User: How can a small helical binder grip a site where charged side chains, exposed backbone and nonpolar patches lie side by side? The target is a GHMP kinase C-terminal domain-containing protein from unclassified Candidatus Rokubacteria.

Target sequence: MAVPPETDVKALKRRVAPRLLAIDGVTGLGTPGGVLVVYLENDSAVLRREVDAALRAEGVPETHVVVTGEFKAQ

Starting minibinder, 84 residues: SERSLERQAERVALEMVKNHQNREKDPIPKAPHAEKFLFLVERLSPEGKRRVLSAVREMLEIYGRDDPEIRRILEDLIEIIRAA

Predicted structure:
């Protein structure tokens, strides 16, 4: 079994960007401090669910996502 | 739809202006917004690009007249449109 390592958060960002940036309400992606951050236009439950579903489809744990403005990492 | 992509691109541009106008401690990085803007614009038809360009030029007239940082931000977005 081959498990591709996602040890480089910038490579992870590149892999997920087409799916995440297609979401209306996602205003960008960043990797501050080695953490994938999804910047949202607003923090709505619907938008958060769409982002979570997209991350799940990419195999990214939800705990790696920081929501702009209202969410603090950790 | 193409109209949805255009509205999103215009919102991103306006958000970049508003984030600069509302600068407090730790200004929000502009690179993520510019990346989203390029993503949207490169998926537009030439006519769609022209409509977004017109909107950004209008923002430049409104917000960029007396603020060289806002002028630079919007001029960079114009170059993104022209290069895409």
């Amino acid at each position: 079994m081959a498990v591709p390592p996602e040890t480089d958060v910038k490579a992870l960002k590149r892999r997920v960007a087409p799916r995440l940036l297609a979401i209306d309400g996602v205003t960008g992606l960043g990797t501050p401090g080695g953490v994938l951050v999804v910047y949202l236009e607003n923090d709505s439950a619907v938008l958060r669910r769409e982002v979570d579903a997209a991350l799940r489809a990419e195999g990214v744990p939800e705990t790696h996502v920081v929501v702009t403005g209202e969410f603090k990492a950790q | 739809s193409e109209r949805s992509l255009e509205r999103q691109a215009e919102r991103v541009a306006l958000e970049m202006v508003k984030n600069h106008q509302n600068r407090e401690k730790d200004p929000i990085p502009k690179a993520p917004h510019a990346e989203k803007f390029l993503f949207l614009v490169e998926r537009l038809s030439p006519e769609g690009k022209r409509r977004v360009l017109s909107a950004v030029r209008e923002m430049l007239e409104i917000y960029g007249r007396d603020d060289p940082e806002i002028r630079r931000i919007l001029e960079d977005l114009i170059e993104i449109i022209r290069a895409a």

Model: It has to cover nonpolar surface while giving partners to the polar groups it takes away from water. All structures and binding outcomes here are computed, and no experiment supports them. Each variant mutates the baseline, meaning the best binder so far, and is compared with it.

User: Does R11→N/P32→N bring about stronger binding than the start?

Model: No, predicted binding weakens. R11, on binder helix 1, forms salt bridges with target D24 and E41, while P32, on helix 2, rests against target G28, L29 and Y39. The variant has no reliable pose. Asparagine offers neither arginine's charge nor proline's nonpolar ring, so either loss could matter. The start remains the baseline.

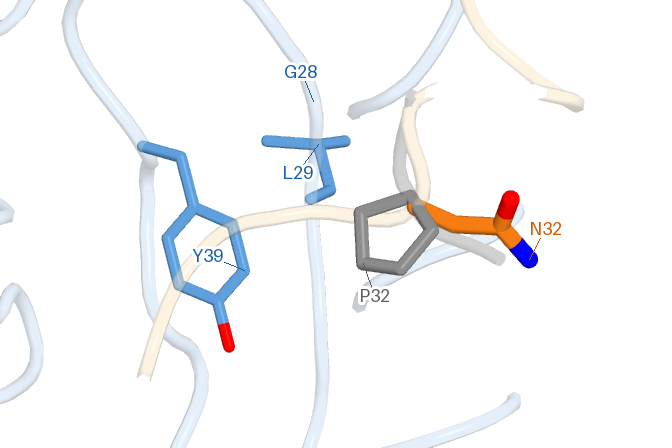
P32→N, laid onto the earlier pose near target G28, L29 and Y39, with the old side chain gray, the new one orange and target residues blue. Throughout, dashed lines are the polar contacts of just the one model drawn; some don't hold up in repeat predictions, and the text doesn't count them.

User: Is binding gained or reduced with E2→D/L53→A?

Model: Neither; the prediction is about the same. Position 2 on helix 1 and position 53 on helix 3 make no lasting contact with the target before or after, which probably explains the tolerance. Neither mutation is kept.

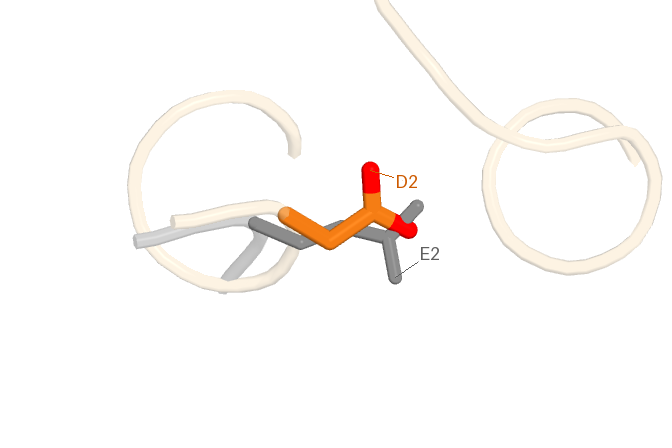
E2→D, with no target residue near enough to draw.

User: Evaluate the effect of E15→L/H33→Y on affinity.

Model: Predicted affinity increases, and both mutations enter the baseline. On helix 1, E15 lies against target T27, whereas L15 meets target E41. On helix 2, H33 only grazes target T27, while Y33 packs against it. Removing a negative charge near the target's glutamate may help, as may the larger ring, but their effects cannot be separated.

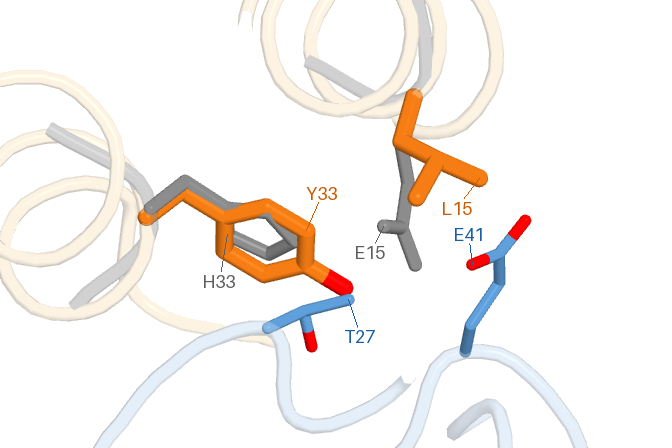
E15→L/H33→Y beside target T27 and E41.

User: Hypothetically, would Q8→Y/Y33→T make this binder worse or better?

Model: Far worse, by prediction. In the baseline, Q8 on helix 1 touches target D24 and Y33 covers target T27; the variant cannot be placed with confidence. Tyrosine may be too bulky beside that target loop, or threonine too short to replace a ring.

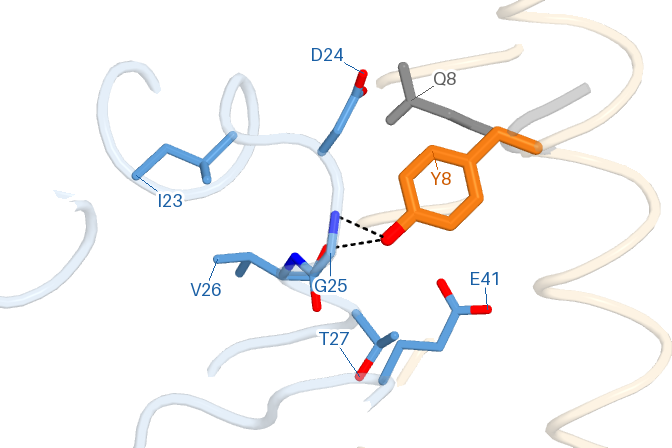
Q8→Y near the target's I23 to T27 stretch and E41.

User: Does Q8→N/R11→H strengthen binding over the baseline?

Model: No, modelled binding weakens sharply, and no dependable pose emerges. Both original residues reach target D24, and R11 also pairs with target E41. Both replacements are shorter, and histidine is mostly uncharged at neutral pH, so they plausibly serve this acidic patch poorly.

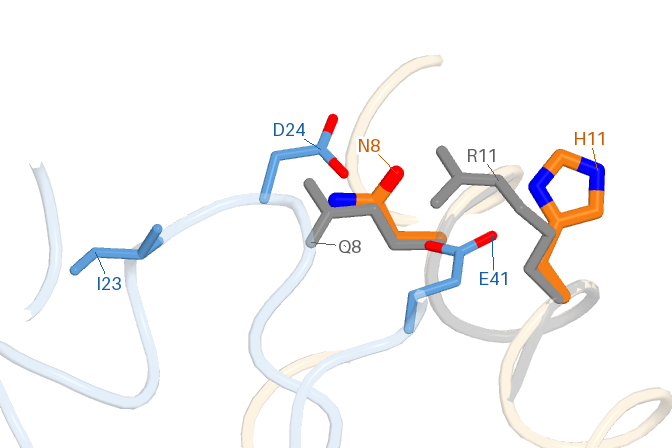
Q8→N/R11→H, laid onto the earlier pose beside target I23, D24 and E41.

User: Is binding gained or reduced with E24→S/D26→V?

Model: Gained, in the prediction, and both mutations are carried forward. Binder positions 24, on helix 1, and 26, in the following loop, have no steady target contact in either form. However, binder P29 now settles against target Y39. Removing the acidic side chains may change how the loop sits, though direct contacts do not explain the gain.

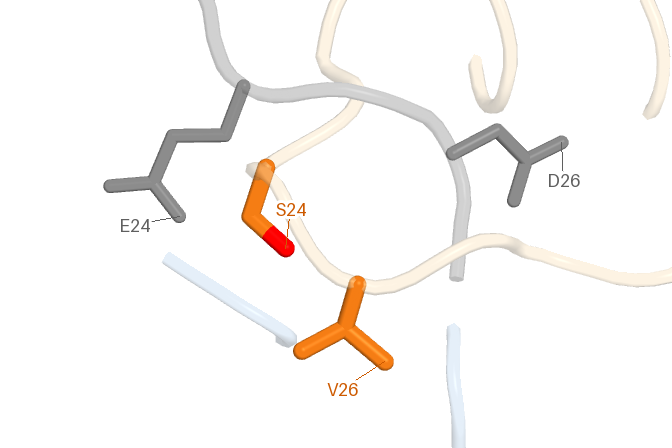
E24→S/D26→V, with the old binder laid onto the new pose and no target residue near enough to draw.

User: How does Q8→E/Y33→Q affect affinity?

Model: Computed affinity falls steeply, leaving the pose uncertain. Glutamate would put a negative charge where neutral Q8 meets target D24, which suggests repulsion. Glutamine also removes the ring that lies on target T27, so the blame may be shared.

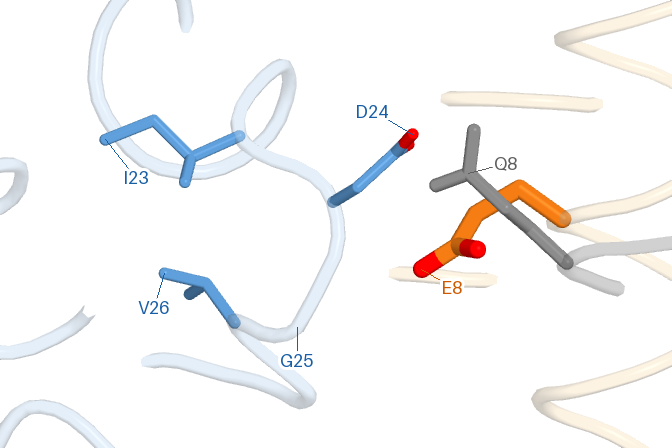
Q8→E beside target I23, D24, G25 and V26.

User: Would P32→S/Y33→N make the binder worse or better?

Model: Much worse, as modelled. These neighbours on helix 2 cover the target's strands, P32 at G28, L29 and Y39, and Y33 at T27. The variant finds no convincing placement. Small polar side chains probably fill this space poorly, and serine lacks proline's backbone rigidity.

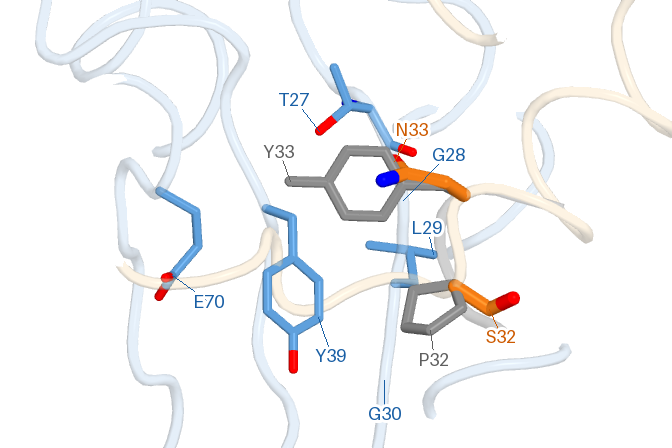
P32→S/Y33→N, laid onto the earlier pose near target T27, G28, L29 and Y39.

User: Does L15→K/E35→N give stronger binding?

Model: No, binding is predicted to weaken greatly. In this baseline L15 rests on target T27, and E35, on helix 2, forms a salt bridge with target K13. Afterwards K15 only brushes target E41, and N35 scarcely reaches target K13. The pose shifts, bringing binder P32 onto target G30 and taking binder P29 off target Y39. Lysine's nearness to an acid apparently cannot repay the lost packing and charge pairing.

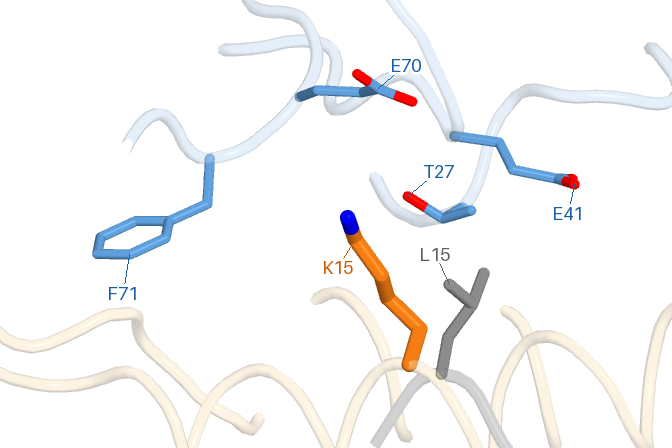
L15→K among target T27, E41, E70 and F71.

User: Is binding gained or reduced with Q8→Y/Y33→T, now that the baseline carries S24 and V26?

Model: Greatly reduced again, in the prediction. The variant replaces the residues that meet target D24 and T27 and yields no trustworthy pose. The changes around the binder's loop do not rescue this pair.

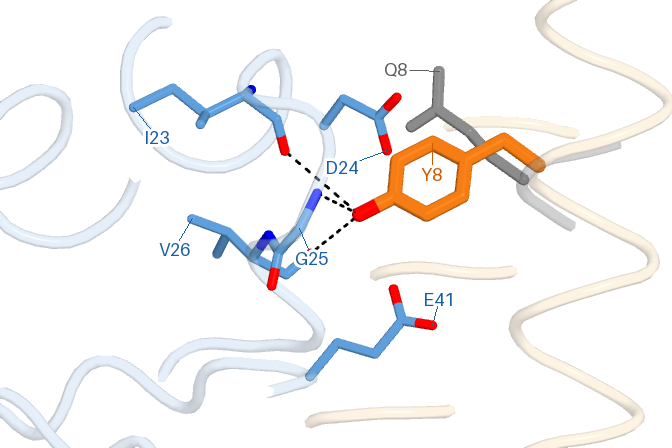
Q8→Y near the target's I23 to V26 loop and E41.

User: Evaluate what I28→Y/F39→E does to affinity.

Model: Expected affinity drops heavily. Binder I28, in the loop, has no stable target contact, but F39 on helix 2 lies against target L21 and A22. With no reliable pose for the variant, a likely cause is the carboxylate facing that nonpolar patch, where shedding its water would be costly. Tyrosine could also disturb the loop.

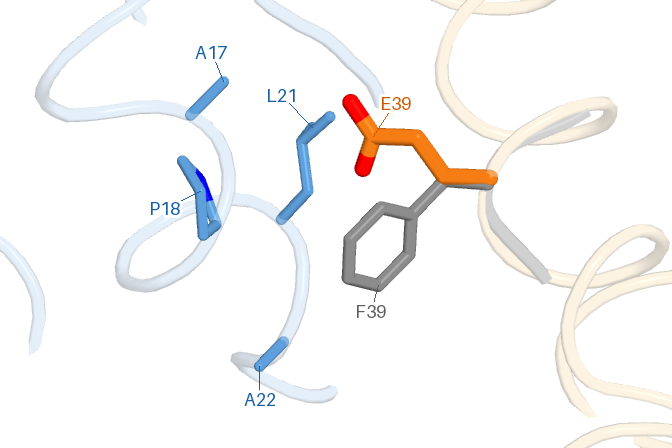
F39→E, laid onto the earlier pose beside target A17, P18, L21 and A22.

User: Hypothetically, is the binder worse or better with Q8→N/E35→D?

Model: Far worse in the model, with no settled pose. Each mutation keeps the functional group but shortens the side chain by one carbon. That suggests reach matters for Q8's contact with target D24, for E35's salt bridge with target K13, or for both.

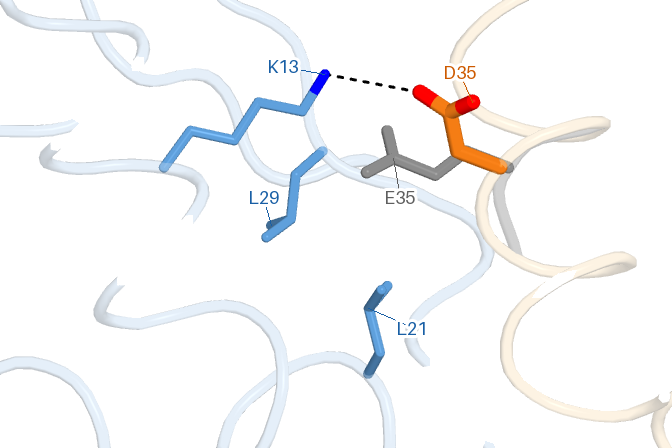
E35→D near target K13, L21 and L29.

User: Does N22→H/E35→K bind more strongly than the baseline?

Model: No, its predicted binding is much weaker, and its placement is unresolved. Binder N22, on helix 1, has no regular target partner here, whereas E35 pairs with target K13. Lysine would turn that attraction into repulsion, making it the likelier cause, though it is not tested alone.

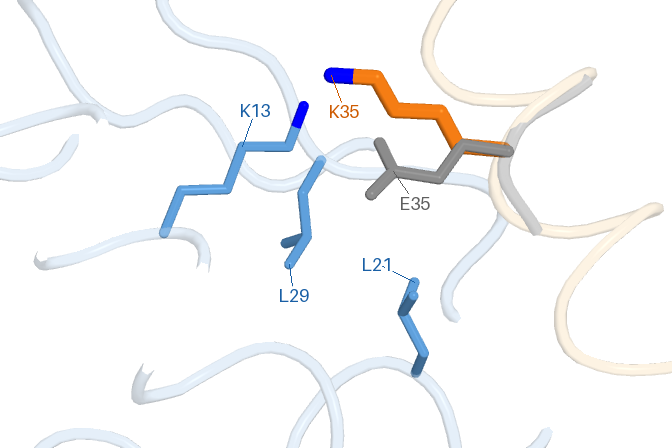
E35→K, laid onto the earlier pose near target K13, L21 and L29.

User: Is binding gained or reduced with L15→I/P32→I?

Model: Sharply reduced, as computed. L15 sits on target T27 and P32 against target G28, L29 and Y39, but the variant has no clear binding mode. Both positions stay nonpolar, so shape may be the issue: isoleucine branches close to the backbone and cannot mimic proline's compact ring.

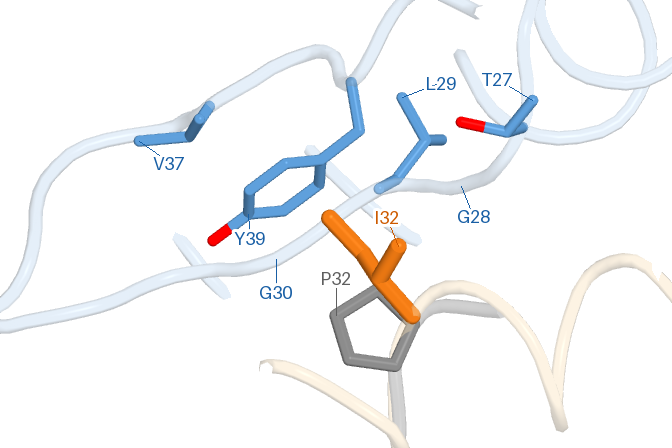
P32→I, laid onto the earlier pose by target G28, L29, G30 and Y39.

User: What is the effect of Y33→L/F39→D on affinity?

Model: Predicted affinity decreases greatly. The aromatic rings that cover target T27 and the target's L21 and A22 are gone, and no credible pose remains. Aspartate seems ill suited to the nonpolar helix surface, and leucine may not stand in for a flat ring.

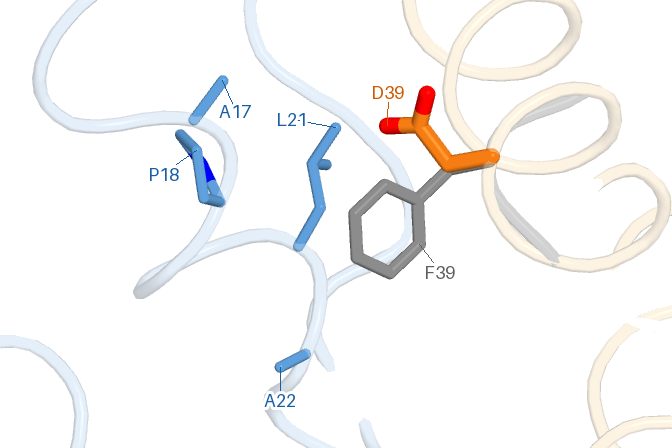
F39→D, laid onto the earlier pose beside target A17, P18, L21 and A22.

User: Would R11→Q/F39→H leave the binder worse or better?

Model: Far worse, the prediction says, and the new contacts cannot be trusted. Glutamine cannot reproduce R11's salt bridges with target D24 and E41. Histidine keeps a ring for target L21 and A22, but a smaller and more polar one than F39's. Either change could account for the loss.

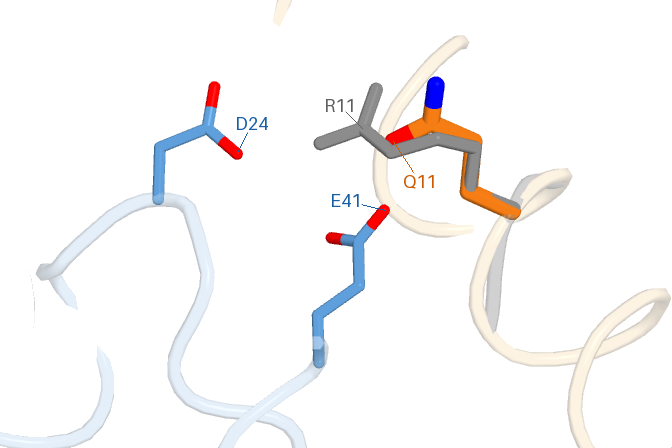
R11→Q, laid onto the earlier pose beside target D24 and E41.

User: Does N19→I/Y33→H bring about stronger binding?

Model: Yes, stronger binding is predicted, and both mutations join the baseline. On helix 1, N19 has no steady partner, while I19 packs against target F71. Y33 simply rests on target T27, whereas H33 hydrogen bonds to that residue's side chain and backbone and lies against target T27, Y39 and T68. Binder K18 and N22 also reach target F71, and L15 reaches target T68.

Histidine is the starting residue at 33, where it hardly touches the target, so its fit appears to depend on its surroundings. Isoleucine may help by seating helix 1 on the target's phenyl ring, but neither mutation can take sole credit.

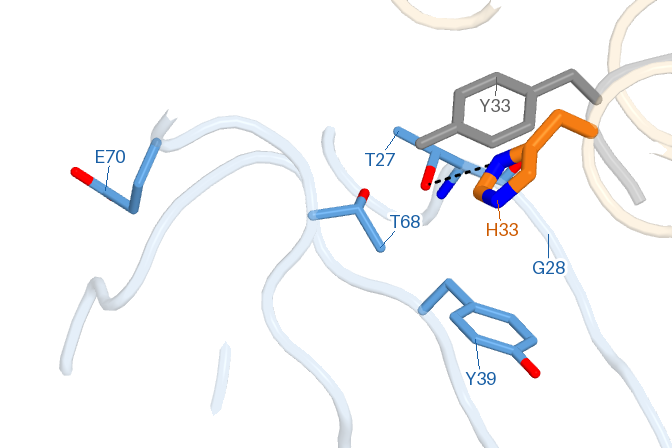
Y33→H among target T27, G28, Y39, T68 and E70.

User: Is binding gained or reduced with Q8→M/N22→L?

Model: Reduced by a wide margin, as modelled. M8 still touches target D24, L22 still touches target F71, and binder F39 adds a contact with target P18. The contacts therefore do not explain the result. One possibility is that a polar amide suits the edge of the acidic patch better than methionine does.

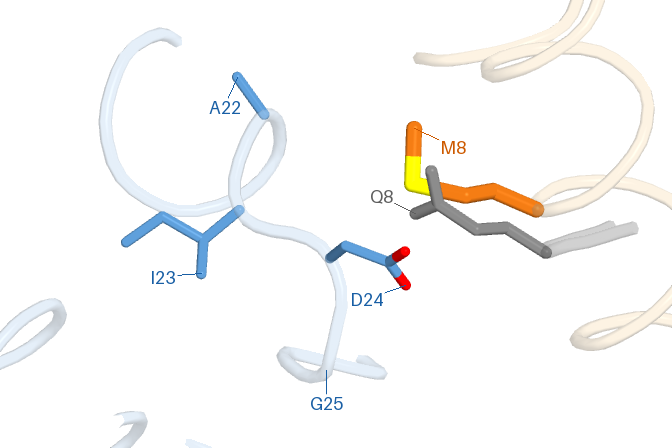
Q8→M beside target A22, I23, D24 and G25.

User: Evaluate the effect of V26→Y/P32→F on affinity.

Model: Computed affinity decreases sharply, so the baseline stands. Binder V26 skims target F71, while Y26 has no lasting contact. F32 keeps target L29 and Y39 but exchanges target G28 for G30. Binder E35 gains target L21, yet P29 leaves target Y39 and H33 loses its hydrogen bond to the side chain of target T27. The larger ring at 32 may push its neighbours out of place.

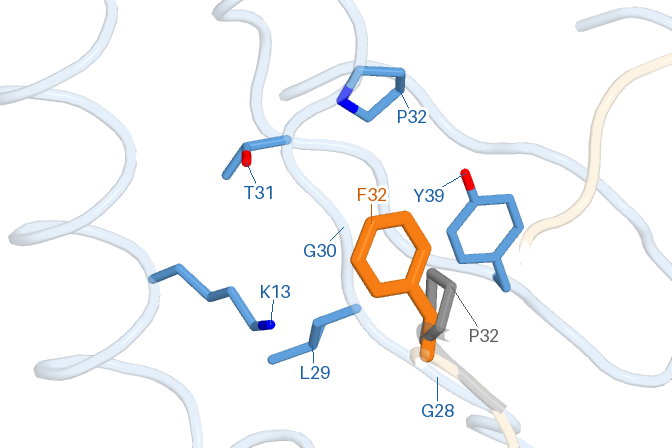
Binder P32→F near target K13, G28, L29, G30 and Y39.

User: Which design is best overall?

Model: The one carrying E15→L/N19→I/E24→S/D26→V, with position 33 back at histidine. It is predicted to bind far better than the start, and its interface is modelled with confidence.

Final sequence: SERSLERQAERVALLMVKIHQNRSKVPIPKAPHAEKFLFLVERLSPEGKRRVLSAVREMLEIYGRDDPEIRRILEDLIEIIRAA

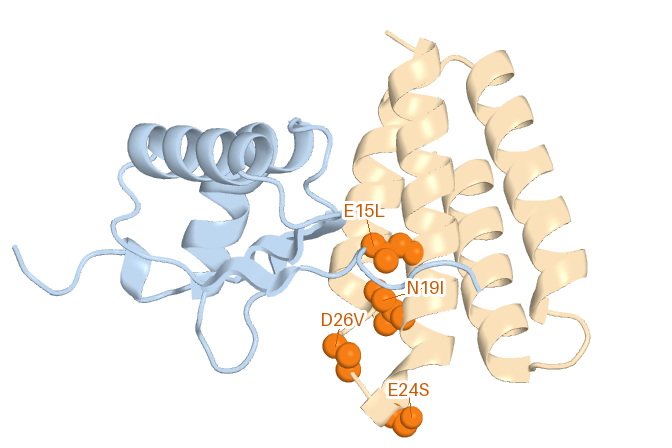
The whole final complex, with the target pale blue, the binder pale orange and side chains that differ from the start as orange spheres.

User: What does this target want from a binder?

Model: The predictions favor complementary charges with enough reach: binder R11 for target D24 and E41, with neutral, polar Q8 alongside, and binder E35 for target K13. They favor nonpolar side chains elsewhere, with L15 and I19 around target F71, I28 and P29 on target Y39, and F39 on target L21 and A22. Against the target's strands, they favor compact P32 and a ring at 33, where histidine can also hydrogen bond to target T27. Binder K36 hydrogen bonds to the backbone of target L21, I23 and V26, although no variant tests it. Uncharged S24 and V26 on the binder appear to help indirectly.

The predictions disfavor shortening, neutralizing or reversing the salt-bridge partners, replacing Q8 or P32, and putting charge at binder positions 15 or 39. Because every variant changes two residues, each preference is an inference, firmest where different pairings point the same way.